The binder covered a surface made of a helix, neighbouring strands and an aromatic loop on the JAB domain-containing protein from Wolbachia, and it reached toward the target's basic N-terminal stretch. All structures and binding effects described here were predicted by computation, not measured.

Target sequence: MCAGSWKESTKRRVKKRTNTDSQEKLIEYIRVSIGFSAKEAVQIIFLDTQFRFIGEEVYFGTINEVPLYEREVVEKALARKSASIILAHNHPGGSVKPSEGDKAMTMELASACQSVNIKLKDHIIITDKSYFSFKKNGLL

Starting minibinder, 77 residues: MSDREFSRRLRRLLRREVEGISRRALERNVRILRRRYRRSEDSQDAFLRRVRAAIDFFSDMLEDEEDLERFFRNFGQ

Folding the sequences together gives this model.
């Protein structure tokens, strides 16, 4: 095996992280993005087939569990040619427990995304101190 | 904080997170990030925290200076 290839490279590189840390880093990114907001917020992270960041959108205000919201997410993911997305929203009241509405919306969004070959990789509910991952809890 | 101090903190952040970044790449990415900041609704401190957290999370996608520039051009979209 040729270890010399990396030793001979003149390219600069960003400090790499292990996959065992990736969930913690995702959660911290989401927390600094929307977890301290006093307003309700939704964040959508769009990813390509190589799990590369292709964009994100953050919405503040009256975003709630509604069918129209689902359609908008799918439309935006398609417009960006996403292979997958990560959805996050905050609960300014402090509880990260998903409501029955959150669960229903998440399943409908996952199904809608799958119908156009887009994967909903996770849905994260976030606060300044804690989080809930649908994927980790078997709800995705 | 002042624009000058904000740029200094962006440089410090990038030097810490991107091992061996060239001076040219450093200044180019500071310019890109300042442009993104001006379009954002973040405070300067919140923006810096978000940049650091983004680099931490997406680090395995950022292998060279070209990847870094592309990433920041799409940051906050």
């Amino acid at each position: 095996m040729c270890a010399g290839s990396w030793k001979e490279s003149t390219k600069r590189r960003v400090k790499k992280r292990t996959n065992t840390d990736s969930q913690e880093k995702l959660i911290e990114y989401i927390r600094v993005s929307i977890g301290f907001s006093a307003k309700e917020a939704v964040q959508i992270i769009f990813l390509d087939t190589q799990f590369r960041f292709i964009g994100e959108e953050v919405y503040f205000g009256t975003i709630n569990e509604v069918p129209l919201y689902e359609r908008e997410v799918v439309e935006k993911a398609l417009a960006r040619k996403s292979a997958s997305i990560i959805l996050a929203h905050n609960h300014p009241g402090g509880s990260v427990k998903p409501s029955e509405g959150d669960k229903a919306m998440t399943m409908e969004l996952a199904s809608a995304c799958q119908s156009v070959n887009i994967k909903l990789k996770d849905h994260i509910i976030i606060t300044d101190k804690s989080y809930f991952s649908f994927k980790k809890n078997g709800l995705l | 904080m002042s624009d000058r101090e904000f740029s200094r903190r962006l440089r410090r952040l990038l030097r810490r997170e991107v091992e061996g970044i060239s001076r040219r790449a450093l200044e180019r990415n500071v310019r890109i990030l300042r442009r993104r900041y001006r379009r954002s609704e973040d405070s300067q401190d919140a923006f810096l925290r978000r940049v650091r957290a983004a680099i931490d999370f997406f680090s395995d996608m950022l292998e060279d200076e070209e990847d870094l520039e592309r990433f920041f051009r799409n940051f906050g979209q």

At the outset, the binder's third helix lay across target K25, L26, Y29 and S33 and met the target's F51–F53 loop, which the fourth helix also touched.

Round 1 tested mutant F71E; predicted target binding was preserved. In the binder's fourth helix, F71 had rested against target F53, and the glutamate stayed against the same ring. That contact apparently did not require an aromatic partner. The starting design remained the running best.

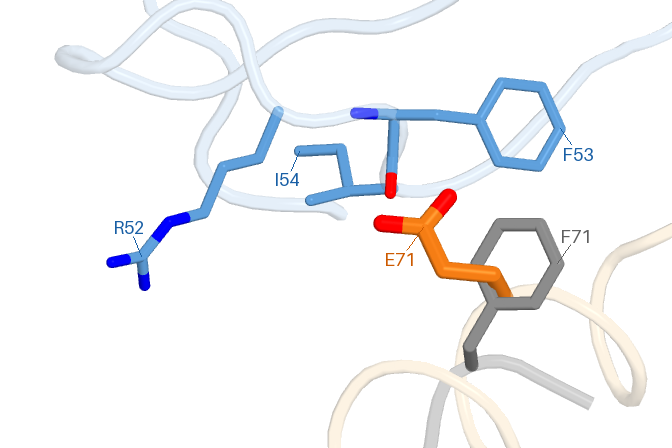
F71E beside target R52, F53 and I54, with the old side chain gray, the new one orange and target residues blue. Only one of the repeated predictions is pictured each time, with dashes for its possible hydrogen bonds; the description keeps to bonds found in a majority of the models.

In round 2, relative to the running best, M61Q made the predicted interaction stronger. The methionine, at the end of the third helix, had lain against target F51, R52 and F53. Glutamine kept the R52 contact and hydrogen-bonded to the backbone of F51 and F53. Its amide probably suited the loop's exposed peptide groups, which methionine could cover but hardly bond with. M61Q was carried forward.

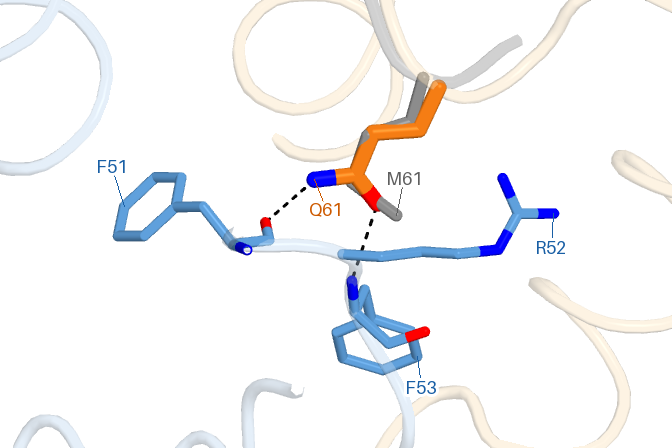
M61Q with target F51, R52 and F53.

Under E19S, in round 3, modelled binding was unaffected. Binder loop residue E19 had shared a backbone hydrogen bond with target R13, whereas serine held no lasting contact. The bond seemed to contribute little, and the substitution was not kept.

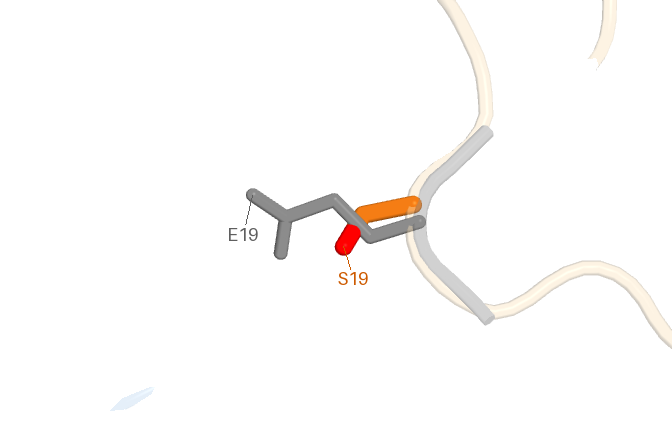
E19S, with the old binder laid onto the new pose and no target residue near enough to draw.

Round 4 tested mutant R50M; predicted target binding was greatly diminished. From the third helix, R50 had stretched along target Y29, V32 and S33 and formed a salt bridge with target E56. Methionine retained only the V32 contact. Arginine offers both a long aliphatic stem and a charged tip, and losing the charge pair along with some packing likely explained the drop. R50 stayed.

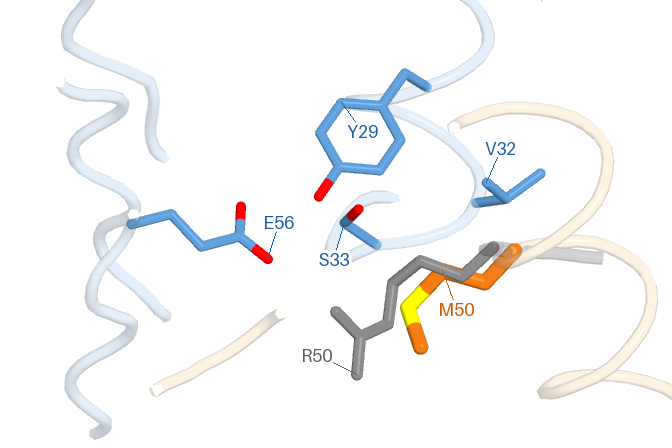
R50M with target Y29, V32, S33 and E56.

Relative to the running best, E19A in round 5 made the computed interaction neither stronger nor weaker. Alanine only grazed target R13, where glutamate had made a backbone hydrogen bond. Together with the serine result, this suggested that the loop position needed neither its charge nor that bond. E19 was retained.

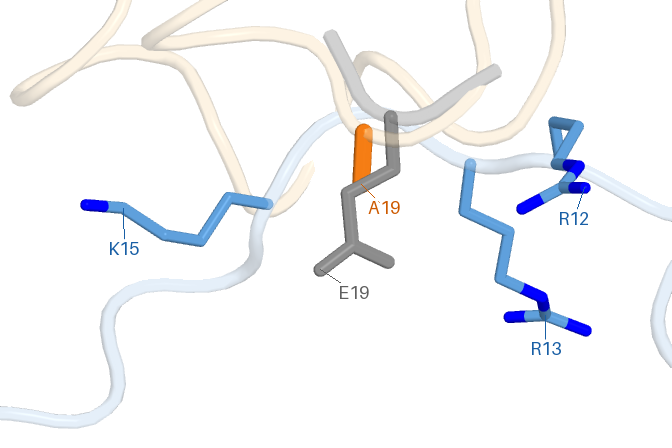
E19A with target R12, R13 and K15.

Under F57L, in round 6, predicted binding was better. In the third helix, F57 had contacted target K25, L26 and F51. Leucine kept K25 and L26 and exchanged F51 for Y29, so that its partners all lay on the target helix. The smaller, branched side chain may have fitted that surface more comfortably than a rigid ring. The gain came even though binder F58 left target Y29 and binder Q61 lost its bond to target F51. F57L joined the running best.

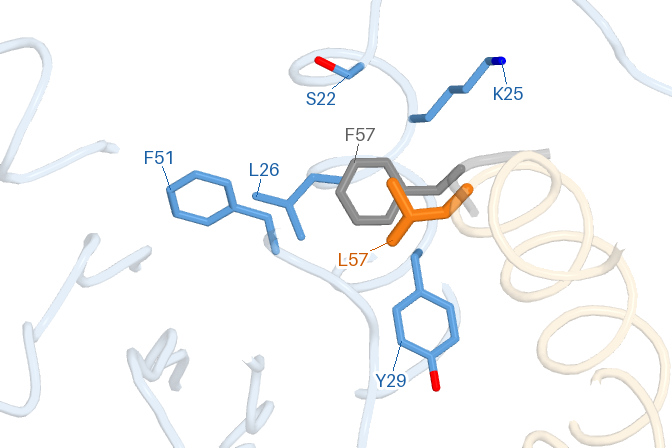
F57L with target S22, K25, L26, Y29 and F51.

Round 7 tested mutant S59E; modelled target binding was enhanced. The third-helix serine had only brushed target V14, K15 and K16, while glutamate formed a salt bridge with target K25. Binder Q61 also regained its bond to the target F51 backbone, although binder D60 lost a salt bridge with target K16. An acid suits this basic patch, but glutamate also favors a helix more than serine does, so the benefit need not have come from charge. S59E was kept.

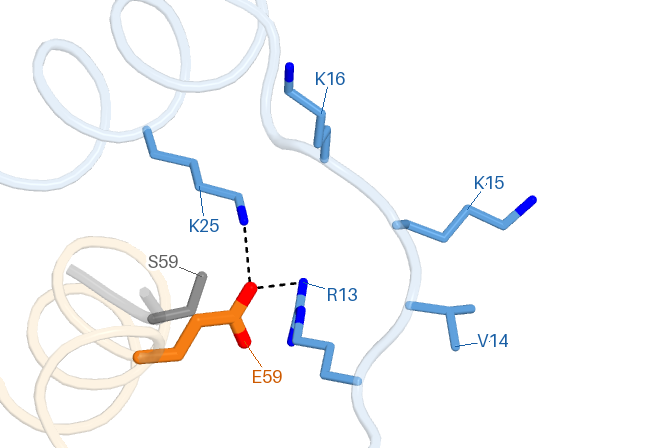
S59E with target R13, V14, K15, K16 and K25.

In round 8, relative to the updated running best, R50M made the predicted interaction weaker. This time methionine reached both target Y29 and V32, but it again gave up the S33 contact and the E56 salt bridge, and the binder shifted on the target. Hydrophobic contact alone appeared unable to replace arginine's polar end. The substitution was dropped.

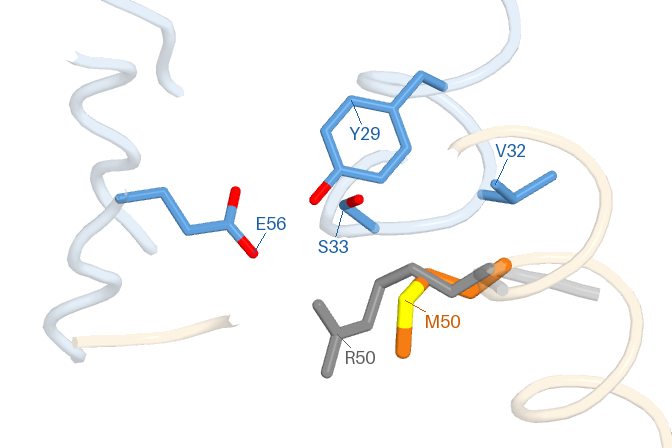
R50M beside target Y29, V32, S33 and E56.

Under F75T, in round 9, computed binding was far worse. F75, in the binder's C-terminal loop, had leaned on target Y29; threonine touched target F53 instead. Binder N74 lost its contact with F53, and binder Q77 lost hydrogen bonds to target E56 and R80. The large ring probably anchored the tail against Y29 in a way that a short polar side chain could not. F75 stayed.

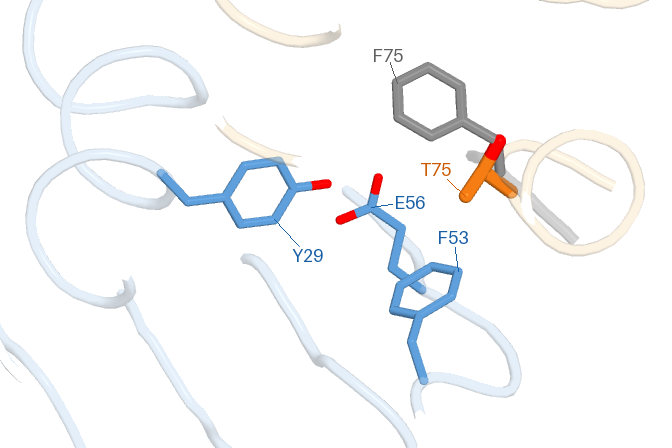
F75T with target Y29, F53 and E56.

Round 10 tested mutant D42Y; predicted target binding was enhanced. The aspartate, in the loop before the third helix, had no persistent partner. Tyrosine settled against target S33 and F60 and hydrogen-bonded to the S33 backbone. Nearby, binder R49 gained contact with target V32, and binder R50 gained a hydrogen bond to target S33. The ring seemed to extend the interface over surface that a small acid had left unused. D42Y was carried forward.

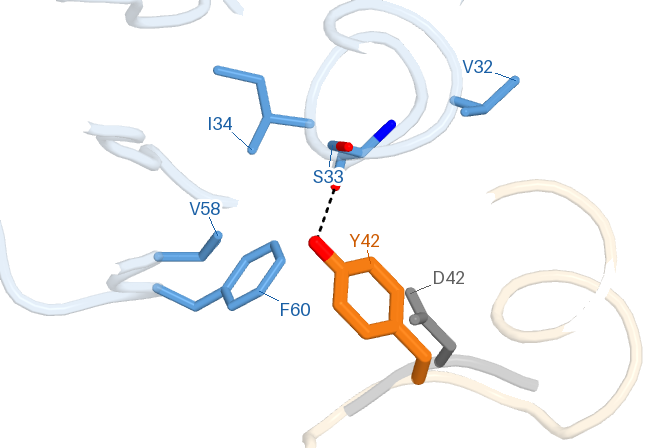
D42Y with target V32, S33, I34, V58 and F60.

Relative to the running best, N74L in round 11 made the modelled interaction neither stronger nor weaker. Asparagine and leucine both sat against target F53 and I54 from the fourth helix, although the pose moved. Extra hydrophobicity brought no evident advantage, and N74 was retained.

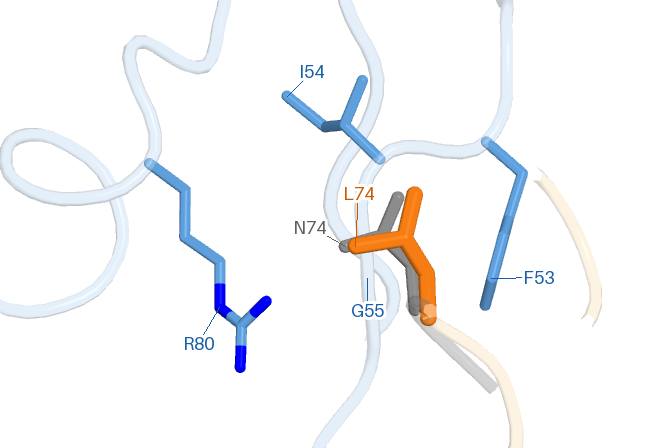
N74L with target F53, I54, G55 and R80.

Under R52K, in round 12, predicted binding was unaffected. Neither side chain at this position in the binder's third helix engaged the target steadily. The binder repositioned, bringing its D64 and E65 against target W6 and its E59 into a salt bridge with target R12, without net benefit. The running best was unchanged.

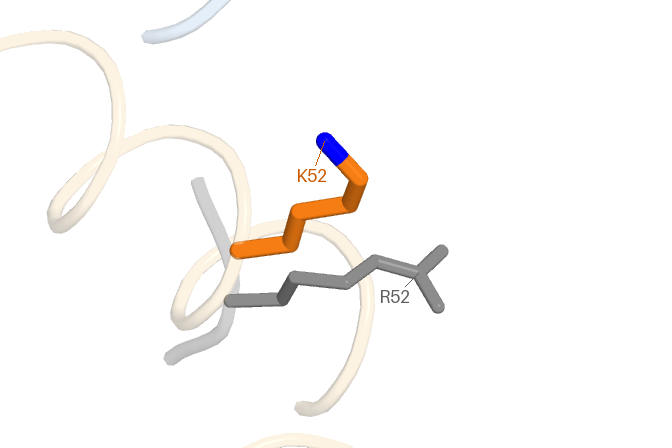
Binder substitution R52K, with no target residue close enough to draw.

Round 13 tested mutant E17Q; computed target binding was preserved. E17, in the first helix, had paired with target R17 in the starting design but had no stable contact by this stage. Glutamine made none either, which plausibly explained why removing the charge mattered little. It was not adopted.

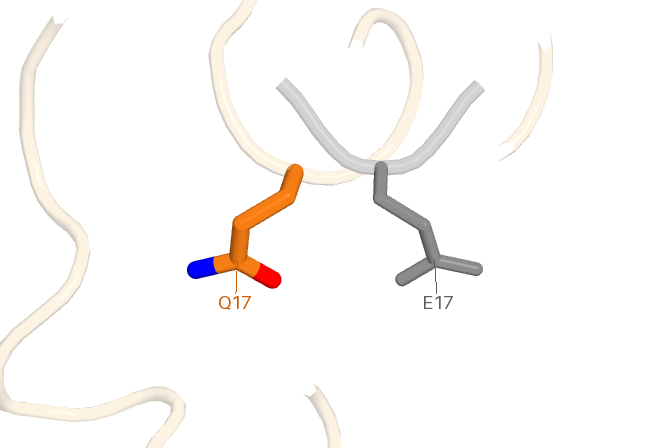
E17Q, with no target residue within drawing distance.

In round 14, relative to the running best, R50H made the predicted interaction much weaker. Histidine touched and hydrogen-bonded to target Y29 and S33, but lacked arginine's contact with target V32 and its salt bridge to E56. Binder R49 also lost V32. Histidine is shorter and mostly uncharged at neutral pH. Like methionine, it failed to pair with E56, pointing to that salt bridge as the likely requirement. R50 stayed.

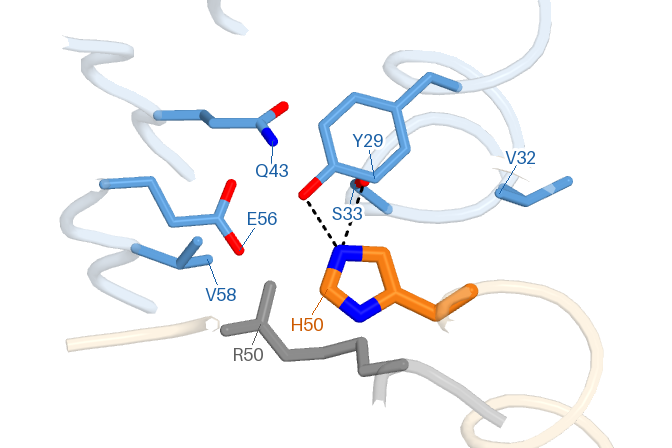
R50H with target Y29, V32, S33, Q43, E56 and V58.

Under E59L, in round 15, modelled binding was unaffected. Binder E59 had by then been bridging to target R17 and K25, whereas leucine merely skimmed target W6. Those salt bridges therefore looked dispensable. Leucine and glutamate are both better helix formers than serine, which could account for this result and round 7 together. New contacts from binder F58 to target Y29 and binder E63 to target K7 may also have compensated. E59 was retained.

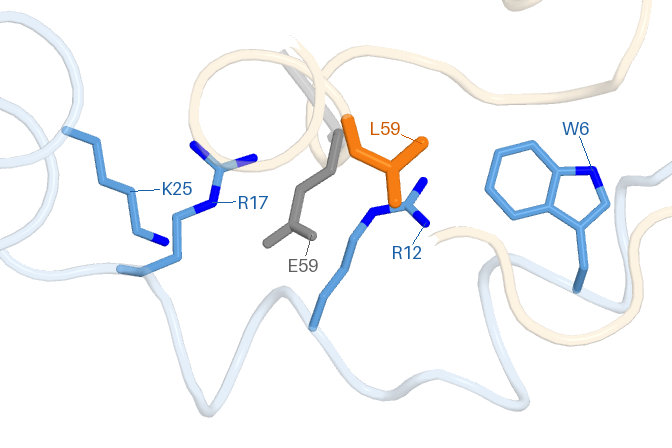
E59L with target W6, R12, R17 and K25.

Round 16 tested mutant Y42F; predicted target binding was preserved. Without the hydroxyl, this binder loop residue lost its hydrogen bond to the target S33 backbone but still lay against S33 and F60. This suggested that the ring supplied most of the advantage over aspartate. Tyrosine remained in the running best.

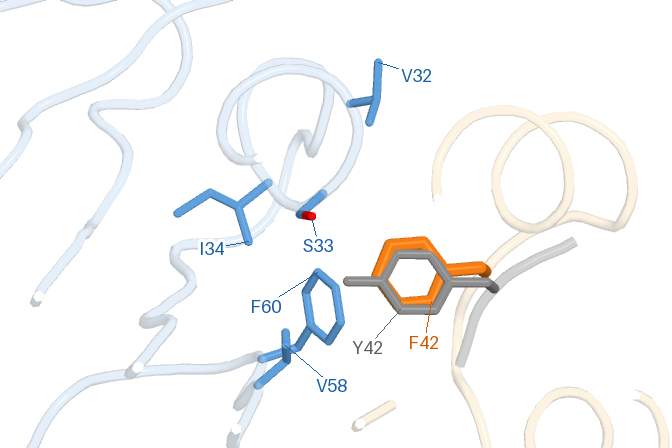
Y42F with target V32, S33, I34, V58 and F60.

Relative to the running best, V18F in round 17 made the computed interaction neither stronger nor weaker. The valine, in the loop after the binder's first helix, had no steady partner by then. Phenylalanine reached target W6 in a shifted pose, but this aromatic contact seemed to add little, and it was not kept.

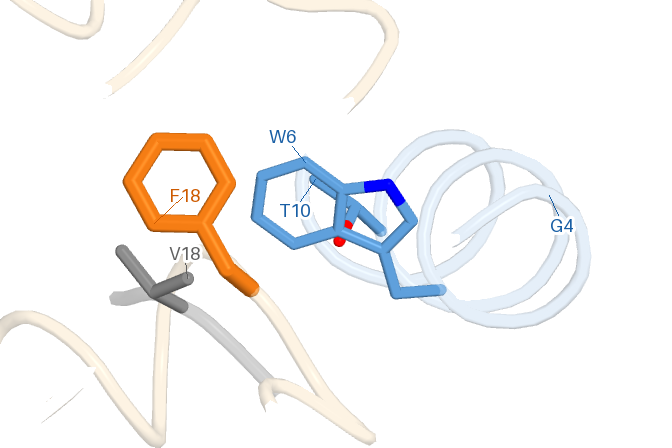
V18F with target G4, W6 and T10.

The best design overall came from round 10 and carried D42Y, F57L, S59E and M61Q. It was predicted to bind far better than the starting design, and its interface was modelled with confidence.

Final sequence: MSDREFSRRLRRLLRREVEGISRRALERNVRILRRRYRRSEYSQDAFLRRVRAAIDLFEDQLEDEEDLERFFRNFGQ

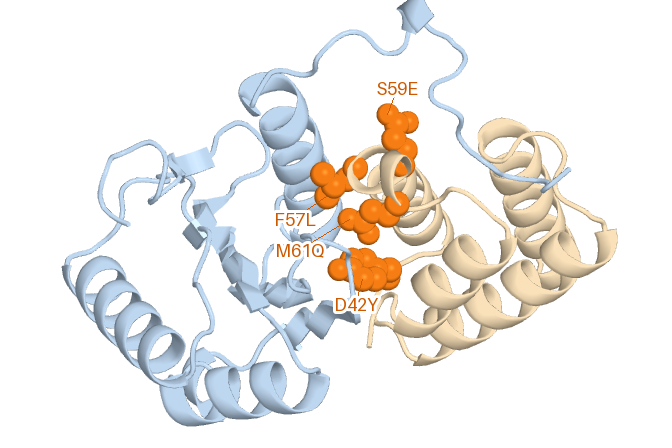
The whole final complex, with the target pale blue, the binder pale orange and the side chains changed by D42Y, F57L, S59E and M61Q as orange spheres.

Taken together, the predictions favored a binder that surrounded target Y29 with nonpolar contacts, supplied here by A53, A54, L57, F75 and the stem of R50. They preferred arginine at binder position 50, within reach of target E56, and phenylalanine at 75. Leucine was favored over phenylalanine at 57, against the target helix, and glutamine over methionine at 61, where an amide could bond to the target's loop backbone. At 42, either tyrosine or phenylalanine served to cover target S33 and F60. At 59, glutamate outperformed serine, and leucine did about as well as glutamate.

The substitutions to avoid, by these predictions, were methionine or histidine at binder position 50 and threonine at 75. The changes tried at binder positions 17, 18, 19, 52, 71 and 74 were tolerated without benefit, and added contacts around target W6 brought no expected gain in binding.